# A nanobody against ribosomal protein S18, swap by swap

## The starting design

The starting design is a nanobody (VHH) modelled against 30S ribosomal protein S18 from Ignicoccus. Every structure and verdict on binding here is a computed prediction, untested by experiment.

Target sequence: MLSHIILHYDTSIVALIGDEIVGYAFSAVEVKRGKRCIHLLNIAVDPKFQGIGIGKAMLERIVEIACEKGIDCIVLEVSVANQRAIKFYEANGFKKVDLLKNYYPWGEDAYLMIRNIVKCRA

Starting nanobody: QVQLQESGGGLVQAGGSLRLSCAASGTTSGIVAMGWYRQAPGKEREFVATINDGGSTNYADSVKGRFTISRDNAKNTVYLQMNSLKPEDTAVYYCAVLRLIRGRITEFQLYWGQGTQVTVSS

This is the structural model for those sequences.
Amino acid sequence: MLSHIILHYDTSIVALIGDEIVGYAFSAVEVKRGKRCIHLLNIAVDPKFQGIGIGKAMLERIVEIACEKGIDCIVLEVSVANQRAIKFYEANGFKKVDLLKNYYPWGEDAYLMIRNIVKCRA
Amino acid sequence: QVQLQESGGGLVQAGGSLRLSCAASGTTSGIVAMGWYRQAPGKEREFVATINDGGSTNYADSVKGRFTISRDNAKNTVYLQMNSLKPEDTAVYYCAVLRLIRGRITEFQLYWGQGTQVTVSS
Repeated sequence: MLSHIILHYDTSIVALIGDEIVGYAFSAVEVKRGKRCIHLLNIAVDPKFQGIGIGKAMLERIVEIACEKGIDCIVLEVSVANQRAIKFYEANGFKKVDLLKNYYPWGEDAYLMIRNIVKCRA
Repeated sequence: QVQLQESGGGLVQAGGSLRLSCAASGTTSGIVAMGWYRQAPGKEREFVATINDGGSTNYADSVKGRFTISRDNAKNTVYLQMNSLKPEDTAVYYCAVLRLIRGRITEFQLYWGQGTQVTVSS
């Protein structure tokens, strides 16, 4: 997974301490609901290093990448039970736009969440 | 490389106050967040507070309302005002700096200071 992410780096982000990866984001460009979007597939920060803003910084870098590529939005799915992640995404400009019933194999629902890219810095 | 110099630690009675400072020098371009962690004897290093380049702050629950983080962007310096100190706040406090490196891949690097001792007596 890591070597694959490095080889497709235009939408991949890593956070390091020394040579150790302590956070990452994996994404792809897709068409969602008729718009070109970055689909954020996974974002994770090592629990020992949560709180310093690595997750927020990775999202802001993805927004910059979206602007550079002329992409309209960032889209993701999150378990309805994961209130911490939902709050994190809402604090970072994502809005719930759909409920995906039984989205996960174990039957759990997901929210579809979108952040629209409205202003890009030159 | 980023070099970090902490100061302001010491011995204080419970209920007292201290103000920690951390100055970043060297390659300071791309600093997106600065903050503080602490490590008590026999415990793992834990998050205390962070402030990003936009001024947004986050605090550990154990310090909310008692500690205030601030930064001086011109000096690349972060401050931690610690009020109403408790013996449980006794720890080595480490400055942490998150730096964004733009290149072929997007990379974040986390830098640590050498630590400053804070001791809160009963």

Residues are numbered sequentially along each chain, without an antibody numbering scheme.

The nanobody's CDR3 lies along a target strand, with Thr106, Phe108 and Leu110 making backbone hydrogen bonds to the target's Val14 and Leu16. Phe108 also reaches a target helix at Ala57 and Met58, while Leu98 rests on that helix at Ile54 and Arg102 forms a salt bridge with its Glu64. Nearby, the nanobody's Tyr37, Phe47, Thr50 and Trp112 meet the target loop from Phe49 to Ile52.

Each candidate adds one or more swaps to the incumbent, the best design so far, and is judged against it.

## Around the target's loop and helix

Given G35R/N52Y/G103P, the model would expect diminished binding. Originally, the nanobody's Gly35 and Asn52 only graze the target's Ile52 and Lys56, respectively, and Gly103 makes no lasting contact. The candidate cannot be placed with confidence. Added bulk or a stiffer backbone might be responsible, but the three swaps cannot be separated.

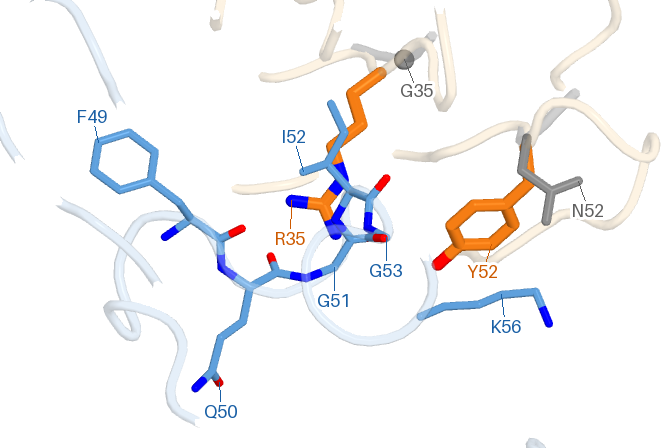
N52Y and G35R, laid onto the earlier pose near target residues Phe49 to Gly53 and Lys56, with old side chains gray, new ones orange and the target blue. Only one of the repeated predictions is pictured each time, with dashes for its possible hydrogen bonds; the description keeps to bonds found in a majority of the models.

For V32W/R102Q/E107L/F108Y, the prediction is a regression from the incumbent, with no reliable pose. Val32 only brushes the target's Ala57, but the other three are well engaged. Glutamine cannot keep Arg102's salt bridge, leucine alters the contact with the target's Val14 and Leu16, and tyrosine brings a hydroxyl into Phe108's greasy surroundings. Any of the four could contribute.

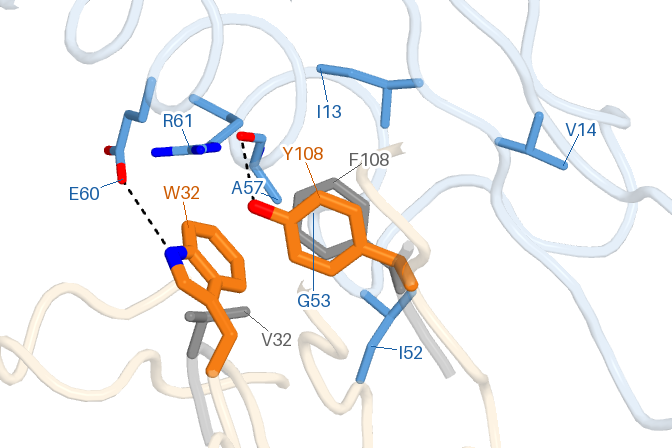
F108Y and V32W, with target residues including Ile13, Val14, Ala57 and Arg61.

N58F, compared with the incumbent, is predicted to reduce affinity. Asn58, in CDR2, scarcely reaches the target's Gly51, yet phenylalanine leaves the pose uncertain. So light a contact explains little, though a small polar group may suit this exposed target backbone better than a ring. The starting design remains the incumbent.

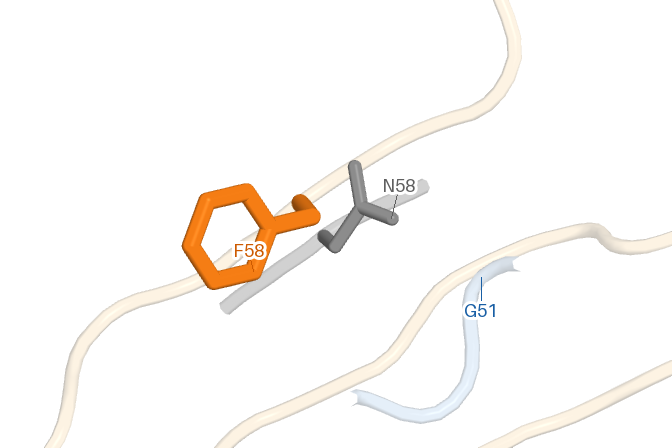
N58F beside the target's Gly51.

## CDR3 and the target's strand

Grafting R104P onto the incumbent greatly improves its predicted grip. Arg104 hardly meets the target's Tyr9, whereas proline packs against it. The nanobody's Thr106 also gains a backbone hydrogen bond with Ser12, and its Gln109 bonds to the backbone of Gly18. Replacing a long, charged side chain with a compact one probably lets CDR3 settle along the strand. This candidate becomes the incumbent.

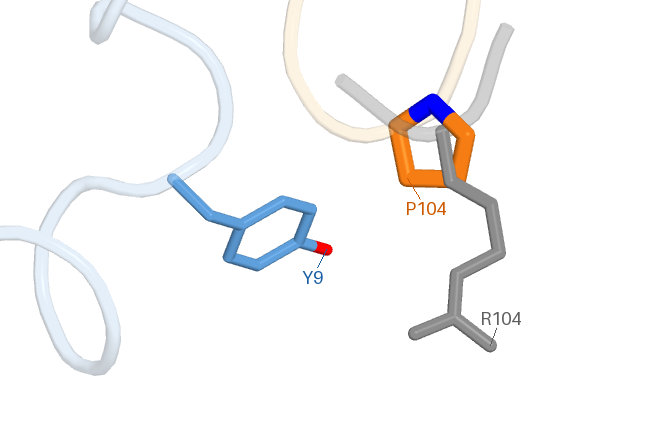
R104P beside the target's Tyr9.

The I105V/E107R/F108L combination boosts predicted affinity. Val105 keeps the contact with the target's Tyr9, and Arg107 keeps Leu16 while giving up Val14. Leu108 preserves the backbone pairing and the packing on Ile13, Ala15, Ala57 and Met58, so an aromatic ring seems unnecessary there. It no longer reaches the target's Arg61, which the nanobody's Leu100 now touches. No single swap can claim the gain, and all three carry forward.

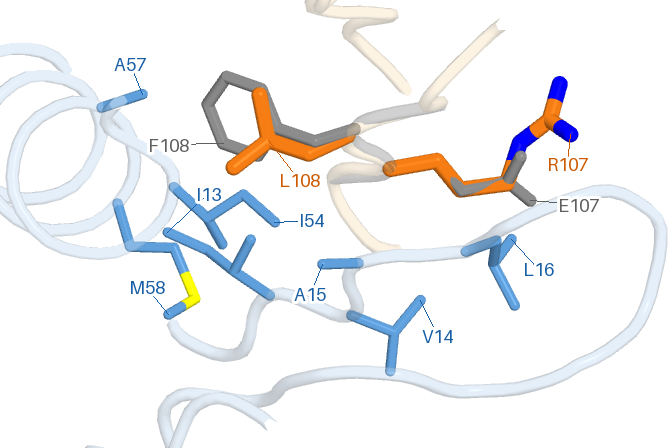
F108L and E107R, with the target's Ile13 to Leu16, Ile54, Ala57 and Met58.

With P104A, the model would expect essentially unaltered binding. Alanine packs on the target's Tyr9 as proline does. This suggests that the earlier gain owes more to shedding arginine than to proline's rigid ring. The incumbent keeps Pro104.

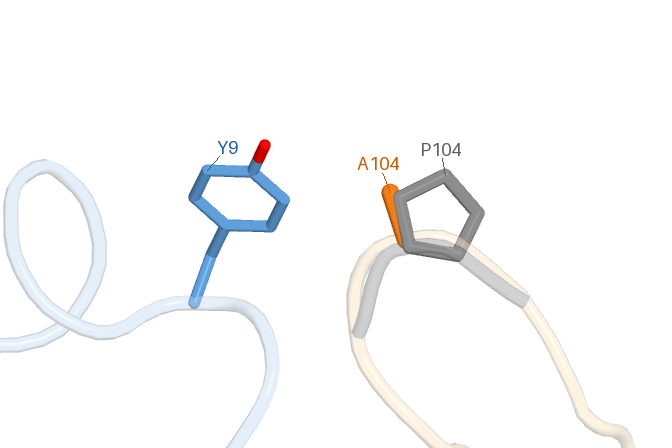
P104A beside the target's Tyr9.

For L110K, the forecast is a steep regression from the incumbent. Leu110 pairs its backbone with the target's Leu16 and nestles against Ile17, Phe49 and Ile52. With lysine, no convincing pose emerges, plausibly because a charge is costly to bury among these hydrophobic residues.

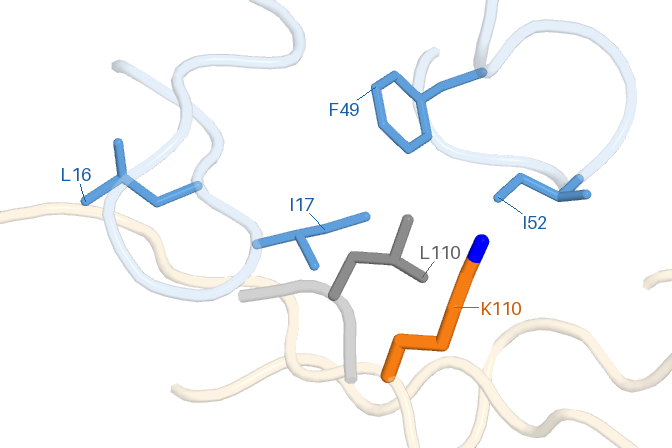
L110K, with the target's Leu16, Ile17, Phe49 and Ile52.

T106S, compared with the incumbent, is predicted to roughly preserve affinity. Serine retains a hydroxyl, the hydrogen bond to the target's Arg61, the packing on Ile13 and Arg61, and the backbone bond to Val14. The bond to Ser12 drops out, and the nanobody's Leu108 trades Ile13 for Ile54. Threonine's methyl group appears dispensable, but the incumbent stands.

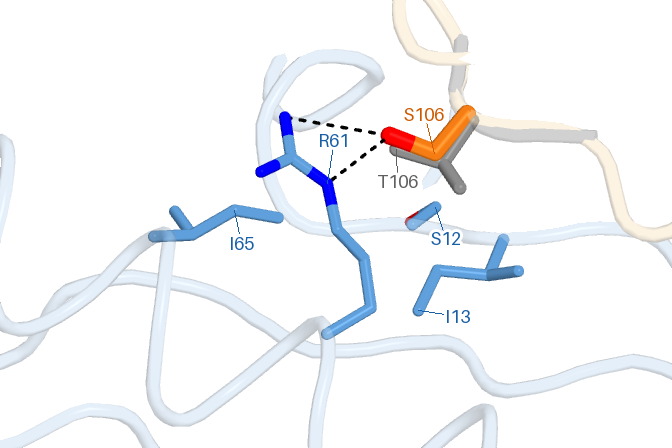
T106S, with the target's Ser12, Ile13, Arg61 and Ile65.

## Both ends of CDR3 and their neighbours

Grafting L98F onto the incumbent sharply loosens its predicted grip. Leu98 rests on the target's Ile54, where the loop turns into the helix, and the phenylalanine version has no dependable pose. Both side chains are hydrophobic, so shape is the likelier problem.

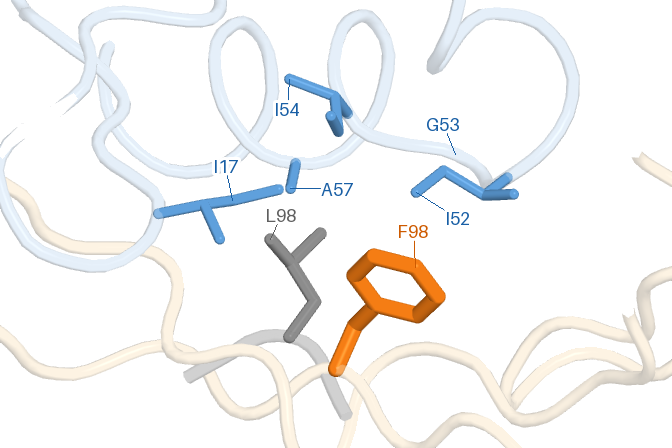
L98F, with the target's Ile17, Ile52 to Ile54 and Ala57.

The D53N/T106S/L108I/Q109Y combination raises predicted affinity. Nanobody position 53 makes no stable contact before or after, and Ser106 and Ile108 reproduce their predecessors' contacts. Tyr109 still lies on the target's Leu16 but loses the hydrogen bond to Gly18.

Elsewhere, the nanobody's Phe47 and Leu98 gain packing on the target's Ile52, and Asn58 bonds to the backbone of Gly51, while Tyr37 loses a bond to Gln50 and Leu110 leaves Ile52. The benefit may come from this reseating on the loop. T106S alone is neutral, and the other swaps are not isolated. All four join the incumbent.

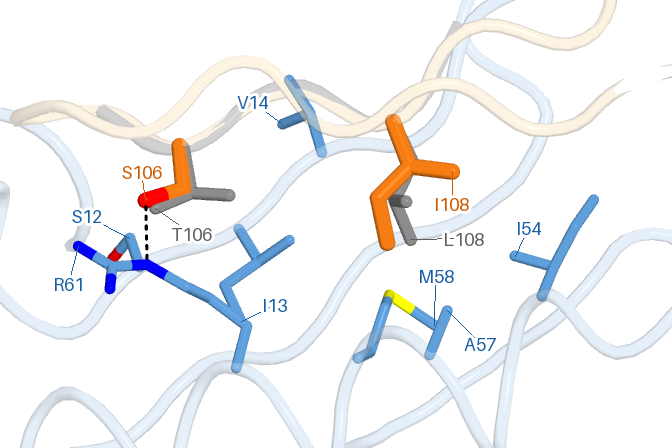
L108I and T106S, with the target's Ser12 to Val14, Ile54, Ala57, Met58 and Arg61.

Given G35P/L100N/S106G/R107K, the model would expect greatly diminished binding. Pro35 gains packing on the target's Ile52, but Asn100 only skims Arg61, and Lys107 lets go of Val14. Gly106 keeps its backbone bonds while losing the packing on Ile13 and Arg61 and the hydrogen bond to Arg61. The nanobody's Tyr37 also loses its bond to Phe49. Thinner contact around Arg61 is a plausible cause, though not an isolated one.

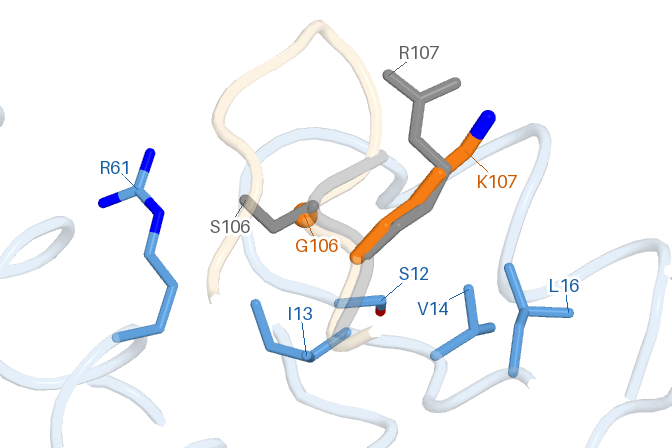
S106G and R107K, with the target's Ser12 to Val14, Leu16 and Arg61.

For V105G, the prediction is little change from the incumbent. Val105 now packs on the target's Tyr9, Ser12, Ile13 and Val14, while glycine merely grazes Tyr9, Asp10 and Ser12. The contacts do not explain this tolerance, which shows that a side chain can touch widely yet seem to contribute little. Val105 stays.

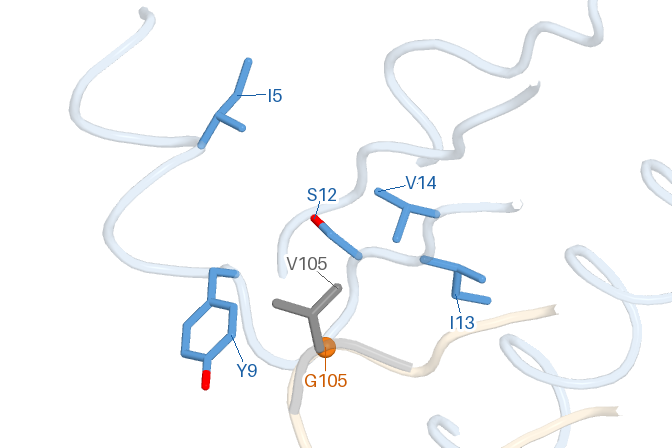
V105G, with the target's Ile5, Tyr9 and Ser12 to Val14.

S106G/I108L/L110A, compared with the incumbent, is predicted to reduce affinity severely. The nanobody adopts a different pose: the three positions abandon the Ser12 to Leu16 strand and pair with the backbone of the target's Ile5, Ser3 and Met1. Leucine at 108 has served in earlier incumbents, so suspicion falls on the side chains trimmed at 106 and 110, which may hold CDR3 in place.

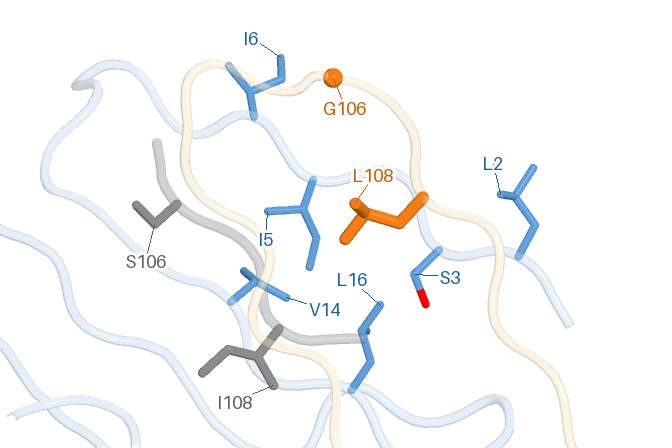
I108L and S106G, with the old binder laid onto the new pose near target residues including Ser3, Ile5 and Leu16.

Grafting L98N onto the incumbent markedly loosens its predicted grip. Leu98 covers the target's Ile52, Gly53 and Ile54, whereas asparagine only brushes Gly53. The nanobody's Leu110 picks up Ile52 and Ile54, but its Tyr37 and Asn58 lose their hydrogen bonds to the loop. Taken with L98F, this suggests that the site needs both leucine's greasiness and its shape.

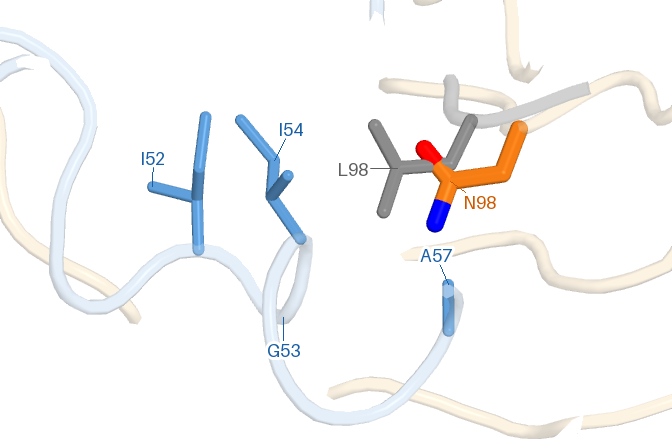
L98N, with the target's Ile52 to Ile54 and Ala57.

The G35P/S106G/L110R combination badly compromises predicted affinity. The pose changes, and none of the three new residues holds a lasting contact. Gone are Ser106's hold on the target's Arg61, Leu110's packing on Ile17 and Phe49, and their backbone pairing. Arginine echoes the trouble with lysine at 110, although the other swaps may share the blame.

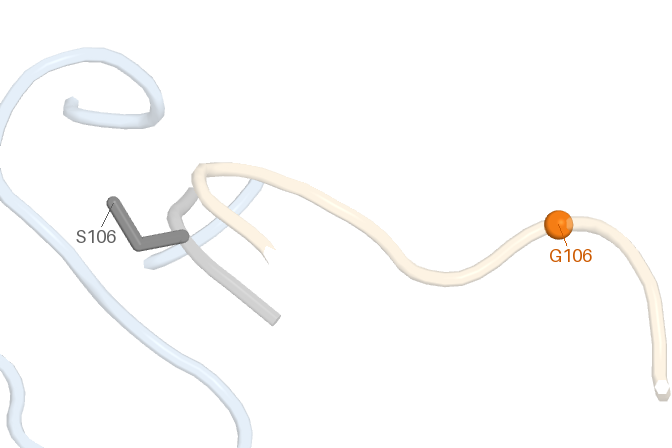
S106G, with the old binder laid onto the new pose and no target residue near enough to draw.

With T50N/L98Y/L110M, the model would expect much weaker binding. Asn50 loses threonine's hydrogen bond and packing with the target's Ile52. Tyr98 bonds to that backbone instead and packs on Gly53, Ile54 and Ala57. Met110 keeps its backbone pairing but shifts from Ile17 and Phe49 to Ile52 and Ile54. The nanobody's Tyr37 and Asn58 lose their bonds to the loop, while Phe47 gains one. The new contacts apparently fail to replace the old fit.

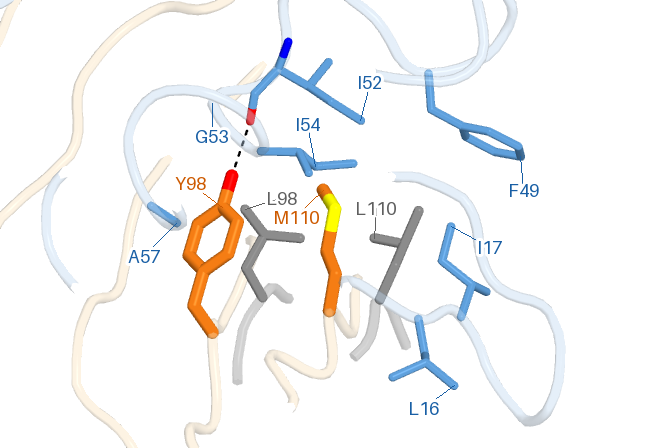
L98Y and L110M, with the target's Leu16, Ile17, Phe49, Ile52 to Ile54 and Ala57.

## What this target favors

The best design overall is the incumbent established by D53N/T106S/L108I/Q109Y. Relative to the start, it carries D53N/R104P/I105V/T106S/E107R/F108I/Q109Y, has a confidently modelled interface and is predicted to bind far better.

Final nanobody: QVQLQESGGGLVQAGGSLRLSCAASGTTSGIVAMGWYRQAPGKEREFVATINNGGSTNYADSVKGRFTISRDNAKNTVYLQMNSLKPEDTAVYYCAVLRLIRGPVSRIYLYWGQGTQVTVSS

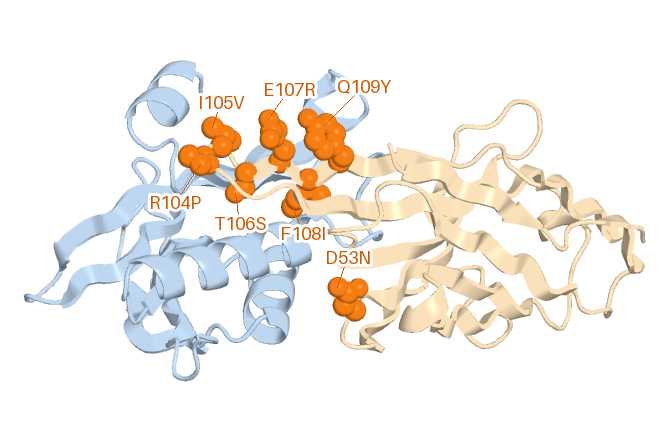
The whole final complex, with the target pale blue, the binder pale orange and side chains that differ from the start as orange spheres.

The predictions favor a CDR3 whose backbone, at positions 106, 108 and 110, pairs with the target's Ser12, Val14 and Leu16. Position 106 suits serine or threonine, offering a hydroxyl to the target's Arg61. Position 108 suits leucine or isoleucine between strand and helix. Leucine is preferred at 110, against Ile17 and Phe49, and at 98, against Ile52 to Ile54. Beside the target's Tyr9, position 104 favors proline or alanine over arginine, while 105 is forgiving.

The best design also keeps the nanobody's Tyr37, Thr50 and Asn58 bonded to the target loop, and Arg102 paired with Glu64, though of these only Asn58 is tested alone. The predictions argue against a charge at 110, an aromatic or polar residue at 98 and phenylalanine at 58. Glycine at 106 also looks risky, although it appears only alongside other swaps.